Designing a minibinder for the Brochothrix UPF0178 protein BTBSAS_180034

The site on this target, the UPF0178 protein BTBSAS_180034 from Brochothrix, poses a problem of mixed chemistry. Its largely helical surface sets nonpolar side chains among acidic and basic ones. Covering nonpolar groups is generally favorable, but covering a charge strips away water, a cost that a suitable partner must repay.

The target sequence is: MFNGRSYPAVTDVIVDADACPVKEEVAEIAANFNIPVVYVASYNHFSINRSGNWVYVDTMKEAADMKIVNLAKRTTLVITQDIGLASLLLAKAALVINQYGVIYDENTIDGSLERRYLAAKQRRQGVHSKGPKAFTFENRLDFKKRFVSYLETME

The starting binder, 67 residues long, is: MSEREHWRRIINRVLRFYRRYKDDEDGRPLVVYQLYLAYILVKGRPPEGMTPEEIEAELERVDRELQ

All structures and outcomes here come from computation, and none from experiment. Each step makes substitutions in the binder, always beginning from the best design so far.

Problem 1. In the binder's first helix, R13 forms salt bridges with target E106 and D110 and lies against I109 and L113. In its second helix, L41 touches target V69, L88 and K92. Would R13→L with L41→K be expected to raise or lower binding relative to the start?

Solution. Lower it, most likely by a lot. No reliable bound arrangement emerges. Removing a paired charge and putting a charge beside nonpolar residues could each be responsible.

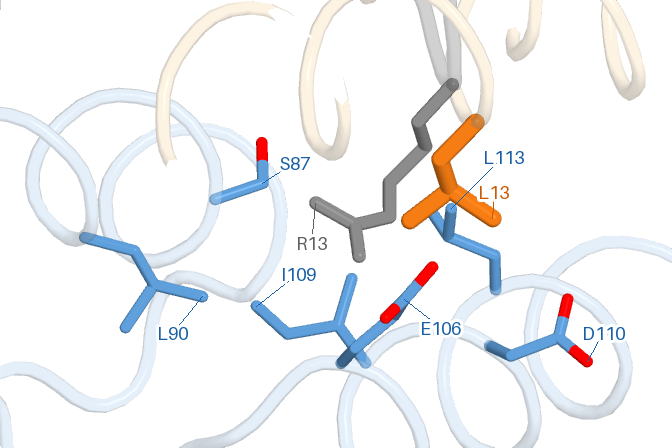
R13→L is shown near target E106, I109, D110 and L113, with the old side chain gray, the new one orange and target residues blue. The close-ups each come from a single predicted structure, whose polar contacts are dashed; the discussion ignores those that don't recur across predictions.

Problem 2. Binder H6, in the first helix, rests on target A91. Is H6→V predicted to improve on the starting design?

Solution. No, they are roughly equal, and the start is retained. Valine also touches A91, while binder E3 loses its salt bridge to target R74. Neither that bridge nor the histidine ring seems essential.

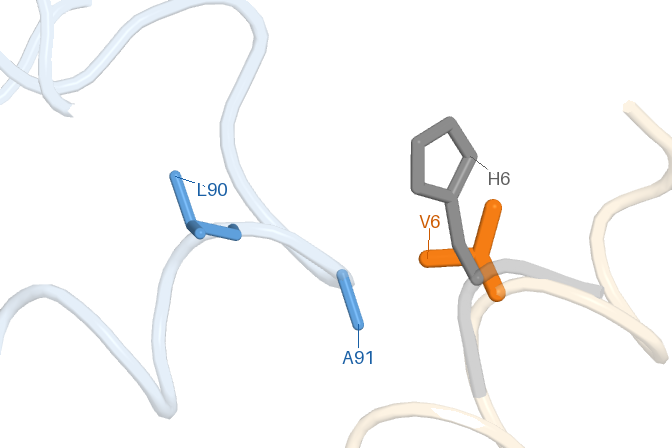
H6→V is shown with target L90 and A91.

Problem 3. Binder D26, in a loop, lies against target R124 and forms a salt bridge with it. Is predicted binding better, worse or the same with D26→Q?

Solution. About the same, so aspartate stays. Glutamine keeps the contact without the charge pairing, which suggests that this salt bridge adds little here.

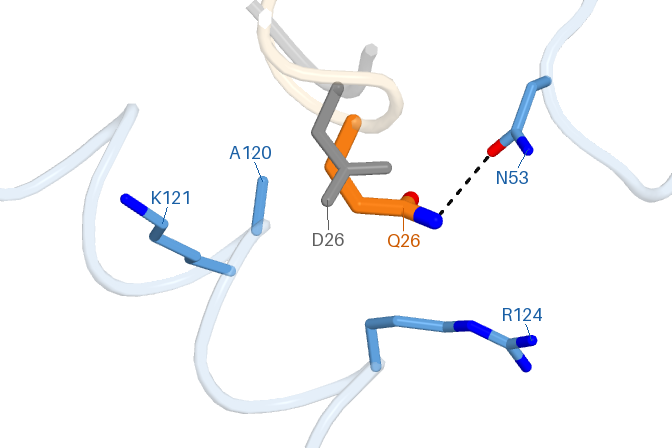
D26→Q is shown with target A120, K121 and R124.

Problem 4. In the first helix, binder R9 touches target E106, and binder R13 pairs with target E106 and D110. Is R9→G with R13→K a predicted improvement?

Solution. No, it is a large step backward, and the binder cannot be placed with confidence. Glycine may loosen the helix, and lysine lacks arginine's broad hydrogen-bonding group, but their effects cannot be separated.

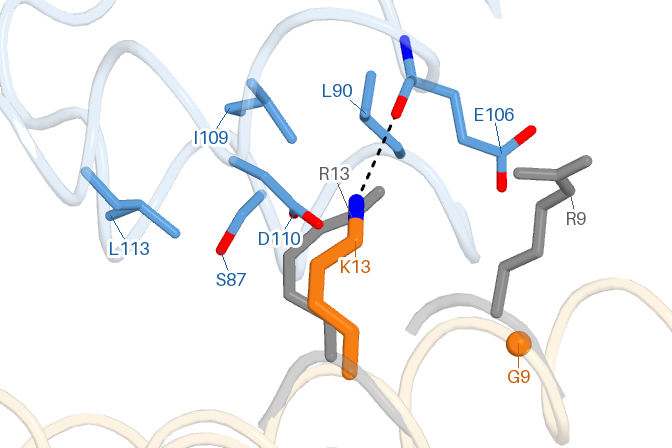
R13→K and R9→G are shown with target E106, I109, D110 and L113.

Problem 5. Binder F17, in the first helix, nestles among target D110, L113, E114 and Y117. Would F17→I be expected to raise or lower binding?

Solution. Lower it, most likely. The modelled complex is too uncertain to show new contacts. A smaller, branched side chain probably cannot span the surface that the flat ring covers.

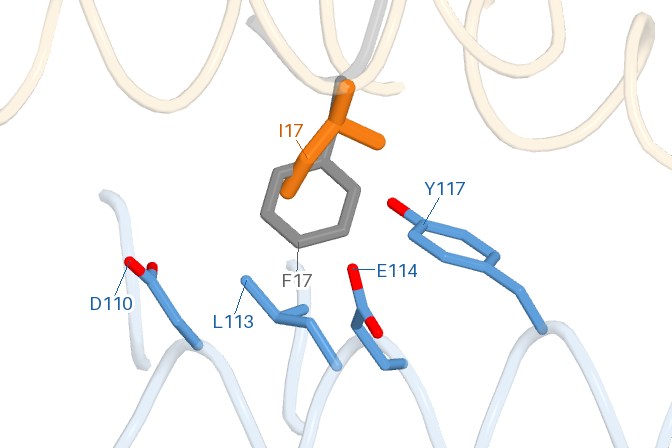
F17→I is shown with target D110, L113, E114 and Y117.

Problem 6. Binder Y21, in the first helix, hydrogen-bonds to target E114 and leans on Y117. Is Y21→H predicted to improve on the best design so far?

Solution. Yes, an improvement, and it is carried forward. Histidine keeps those contacts and adds a hydrogen bond to target Y117, possibly the source of the gain, as its ring can both donate and accept. Elsewhere, binder D24 meets target K121, and binder D26 loses its salt bridge.

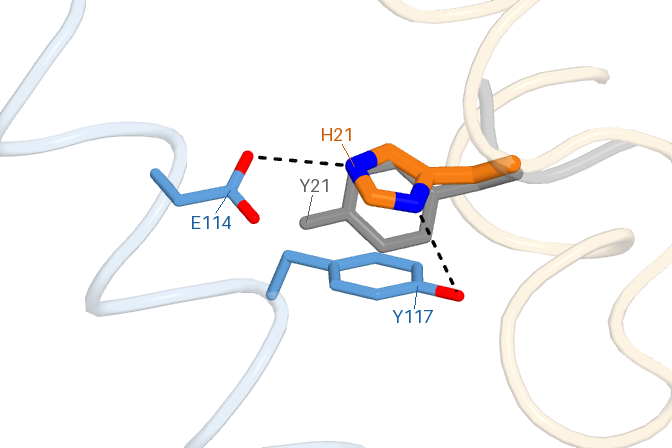
Y21→H is shown with target E114 and Y117.

Problem 7. Binder H6 now touches target L90 and A91 and hydrogen-bonds to their backbone, while binder R13 still bridges target E106 and D110. Is predicted binding better, worse or the same with H6→F and R13→M?

Solution. Worse, with no dependable model of the complex. Neither newcomer can reproduce the polar interactions of its predecessor, so either may contribute.

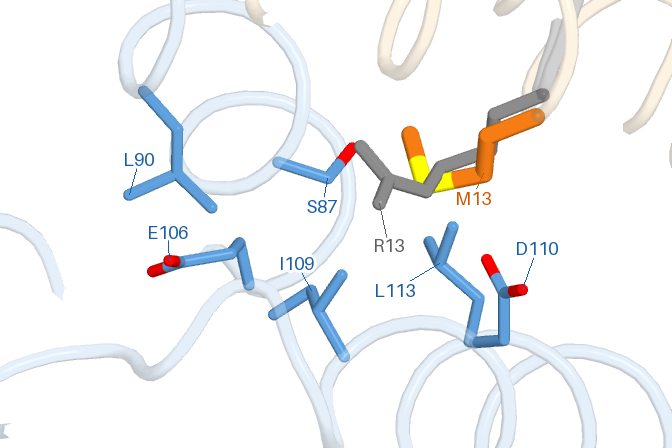
R13→M is shown with target E106, I109, D110 and L113.

Problem 8. Binder Y33, in the second helix, lies against target E62 and D65 and hydrogen-bonds to D65. Is Y33→R a predicted improvement?

Solution. No, it is a step backward. Arginine forms salt bridges with target D65 and D82 but comes close to target R116, and binder H21 loses its hydrogen bond to target Y117. Repulsion and lost ring packing may outweigh the new pairings.

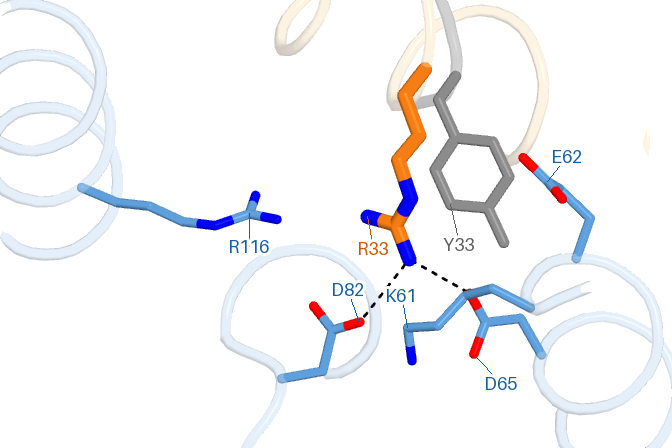
Y33→R is shown with target E62, D65, D82 and R116.

Problem 9. In the second helix, binder Y36 only grazes target M66, while binder I40 sits against it. Would Y36→R with I40→F be expected to raise or lower binding?

Solution. Raise it, most likely, and both are kept. R36 forms a salt bridge with target E62, and F40 spreads across target M66, V69 and N70. Binder P46 also reaches M66, while binder D26 regains its bridge to target R124 and replaces binder D24 against target K121. Charge pairing and wider packing are both plausible causes.

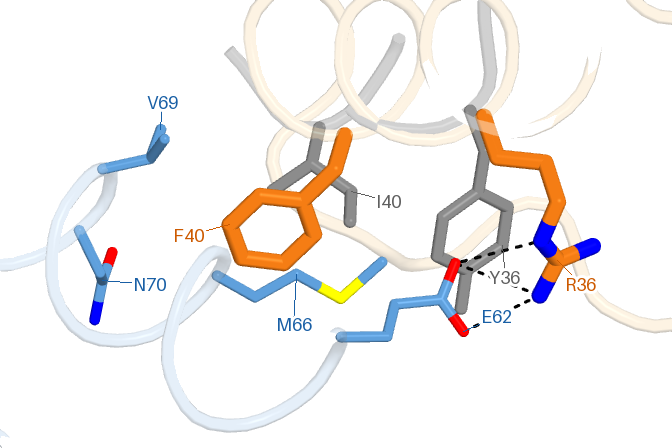
I40→F and Y36→R are shown with target E62, M66, V69 and N70.

Problem 10. Binder D26 touches target K121 and pairs with R124, and binder F40 covers target M66, V69 and N70. Is D26→S with F40→L predicted to improve on the best design so far?

Solution. No, it falls far behind. S26 touches R124 and makes a backbone hydrogen bond with it, while L40 reaches only M66. Since removing the charge at 26 is tolerated in step 3, the lost ring is the likelier cause, though it is not tested alone.

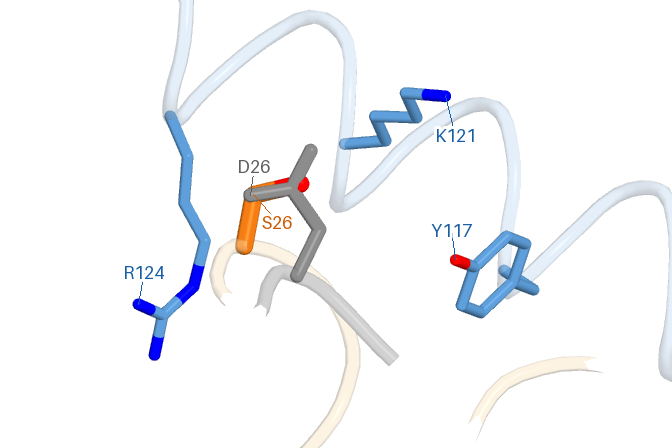
D26→S is shown with target Y117, K121 and R124.

Problem 11. Binder I10, in the first helix, contacts target L88 and A91. Binder H21 hydrogen-bonds to target E114 and rests on Y117. Is predicted binding better, worse or the same with I10→L and H21→Y?

Solution. Better, and both are carried forward. L10 has the same partners, Y21 keeps its hydrogen bond and lies against E114 and Y117, and binder F17 and V31 regain contact with target Y117. Histidine wins in step 6, so leucine may supply the gain through a better fit. However, histidine's extra hydrogen bond is already absent before this step, so the preference at 21 may have shifted.

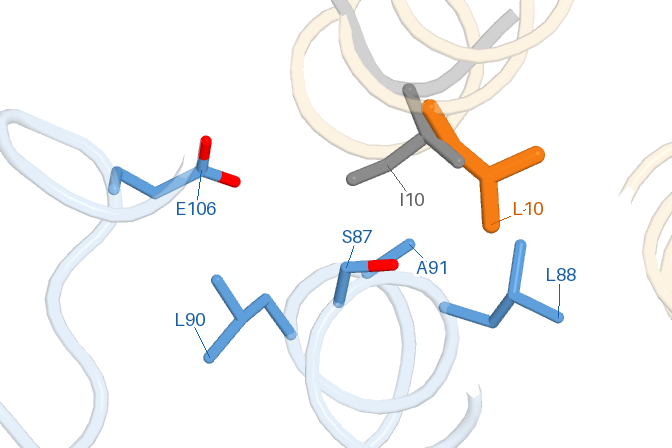
I10→L is shown with target L88 and A91.

Problem 12. Binder H6 touches target A91. Binder Q34, in the second helix, sits on target G84 and hydrogen-bonds to its backbone. Is H6→R with Q34→L a predicted improvement?

Solution. No, it is a step backward. R6 hydrogen-bonds to the A91 backbone but nears positively charged target R74. L34 touches G84 without a hydrogen bond and, among other shifts, binder F17 and V31 leave target Y117. Covering a backbone polar group without a partner may be costly, although repulsion could contribute.

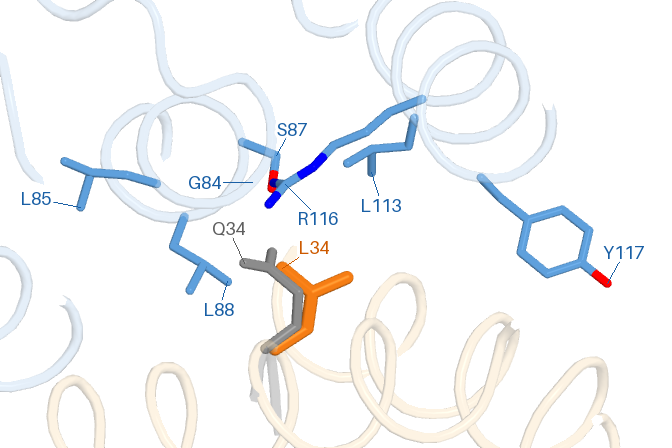
Q34→L is shown with target G84, L85, S87 and L88.

Problem 13. In the second helix, binder L30 leans on target Y117, and binder F40 covers target M66, V69 and N70. Would L30→E with F40→H be expected to raise or lower binding?

Solution. Lower it, most likely. E30 pairs with target R116, and H40 touches M66 and hydrogen-bonds to N70. Binder R13 gains a hydrogen bond to the target S87 backbone, but binder Q34, R36 and P46 lose interactions. The new polar contacts apparently fail to repay these losses and the reduced nonpolar packing.

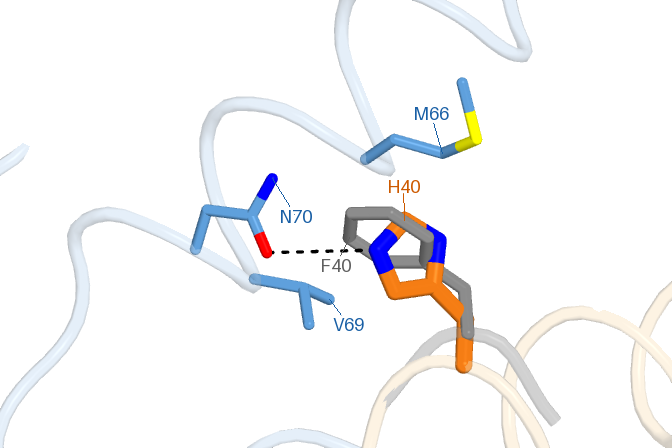
F40→H is shown with target M66, V69 and N70.

Problem 14. Binder H6 rests on target A91, and binder A38, in the second helix, just brushes target L88. Is H6→L with A38→M predicted to improve on the best design so far?

Solution. No, a step backward. L6 scarcely reaches A91, while M38 presses against L88. This pair alone cannot distinguish lost contact at 6 from crowding at 38.

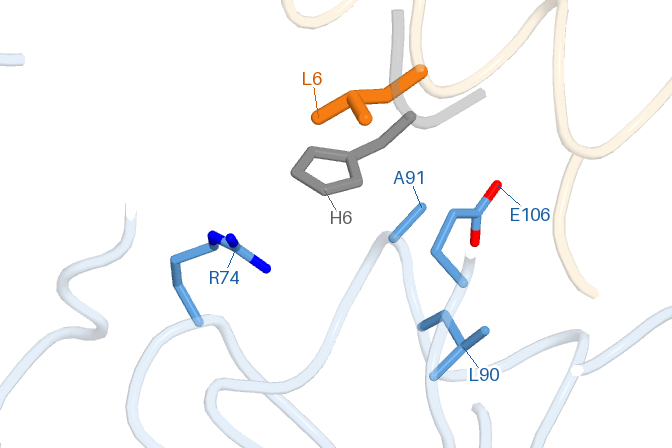
H6→L is shown with target R74, L90 and A91.

Problem 15. Binder A38 again begins in light contact with target L88. Is predicted binding better, worse or the same with A38→M alone?

Solution. Far worse. Methionine makes fuller contact with L88, which does not explain the loss, though its bulk may disturb how the helix sits. The result points to A38→M as the liability in step 14, with H6→L perhaps softening it.

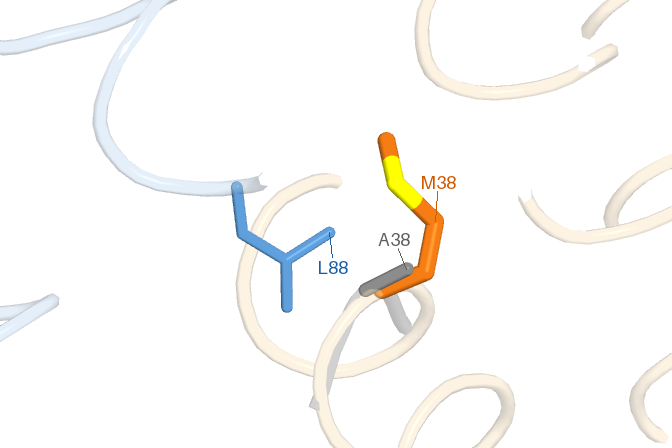
A38→M is shown with target L88.

Problem 16. Binder R13 bridges target E106 and D110 and lies along I109 and L113, while binder L41 contacts target V69 and L88. Is R13→K with L41→V a predicted improvement?

Solution. No, it is a large step backward. K13 only skims the target and makes no salt bridge, and V41 keeps V69 but loses L88, although binder L30 gains contact with target R116. Both replacements probably lack reach, and positive charge alone seems insufficient at 13.

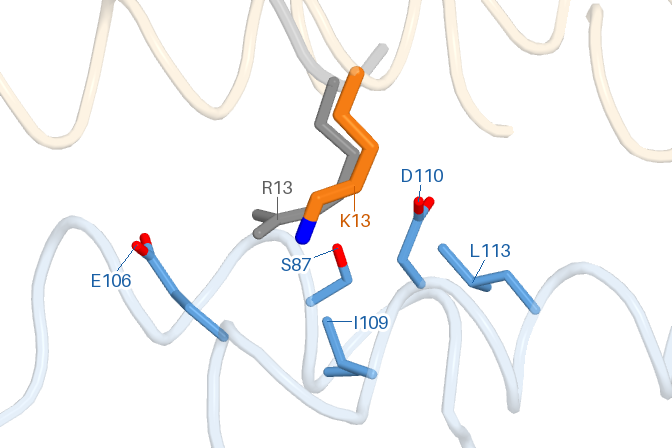
R13→K is shown with target S87, E106, I109 and D110.

Problem 17. Binder Y33 touches target E62 and hydrogen-bonds to D65, and binder F40 spans target M66, V69 and N70. Would Y33→Q with F40→H be expected to raise or lower binding?

Solution. Lower it, most likely by a wide margin. Q33 makes only glancing contact with target K61 and D65. H40 keeps M66 and hydrogen-bonds to N70 but gives up V69. Reduced coverage at either position could explain the drop.

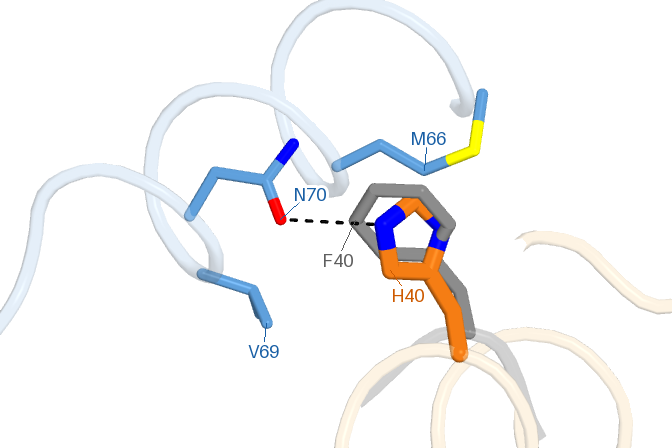
F40→H is shown with target M66, V69 and N70.

Problem 18. Binder H6 touches target A91, while binder G27, at the start of the second helix, has no consistent target partner. Is H6→R with G27→A predicted to improve on the best design so far?

Solution. Yes, an improvement, and both are kept. R6 lies against target A91 and R74 despite the like charge, A27 brushes target Y117 and A120, and binder D26 shifts from target K121 to A120. Alanine may steady the helix better than glycine, but neither substitution is tested alone.

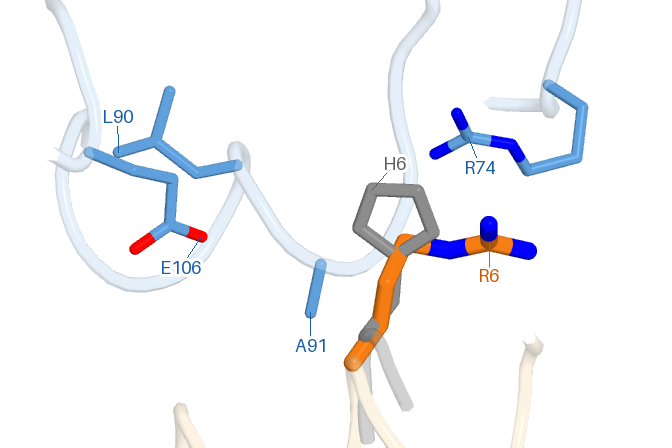
H6→R is shown with target R74, L90 and A91.

The best design overall comes from step 18 and carries H6→R, I10→L, G27→A, Y36→R and I40→F. Its interface is modelled with confidence, and its predicted binding is far better than that of the start.

Its sequence is: MSERERWRRLINRVLRFYRRYKDDEDARPLVVYQLRLAYFLVKGRPPEGMTPEEIEAELERVDRELQ

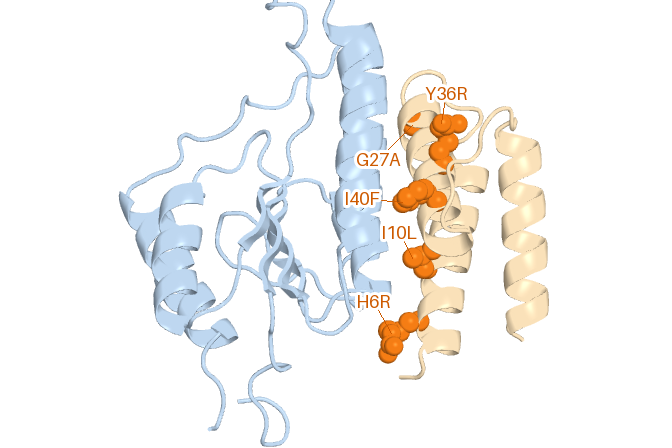
The final complex is shown with the target pale blue, the binder pale orange and the side chains that differ from the start as orange spheres.

The predictions favor a first helix that meets the target's acidic residues with arginine. Binder R13 pairs with target E106 and D110, supported by binder R9 and R16, and every variant replacing it fares worse, though always alongside another substitution. Binder F17 is favored as a ring over target L113 and Y117, and binder L10 suits target L88 and A91. Position 21 accepts tyrosine or histidine as a hydrogen-bond partner for target E114, while positions 6 and 26 tolerate some variety.

On the binder's second helix, the predictions favor a nonpolar ring at 40 over target M66 and V69, leucine at 41 reaching target L88, and arginine at 36 opposite target E62. They also favor tyrosine at 33 and glutamine at 34, hydrogen-bonded to target D65 and the G84 backbone respectively, along with alanine at 27 and leucine at 30. Most of these preferences rest on paired substitutions. The predictions argue against bulk at 38, a positive charge at 33 near target R116, and smaller or more polar replacements where the binder covers nonpolar surface.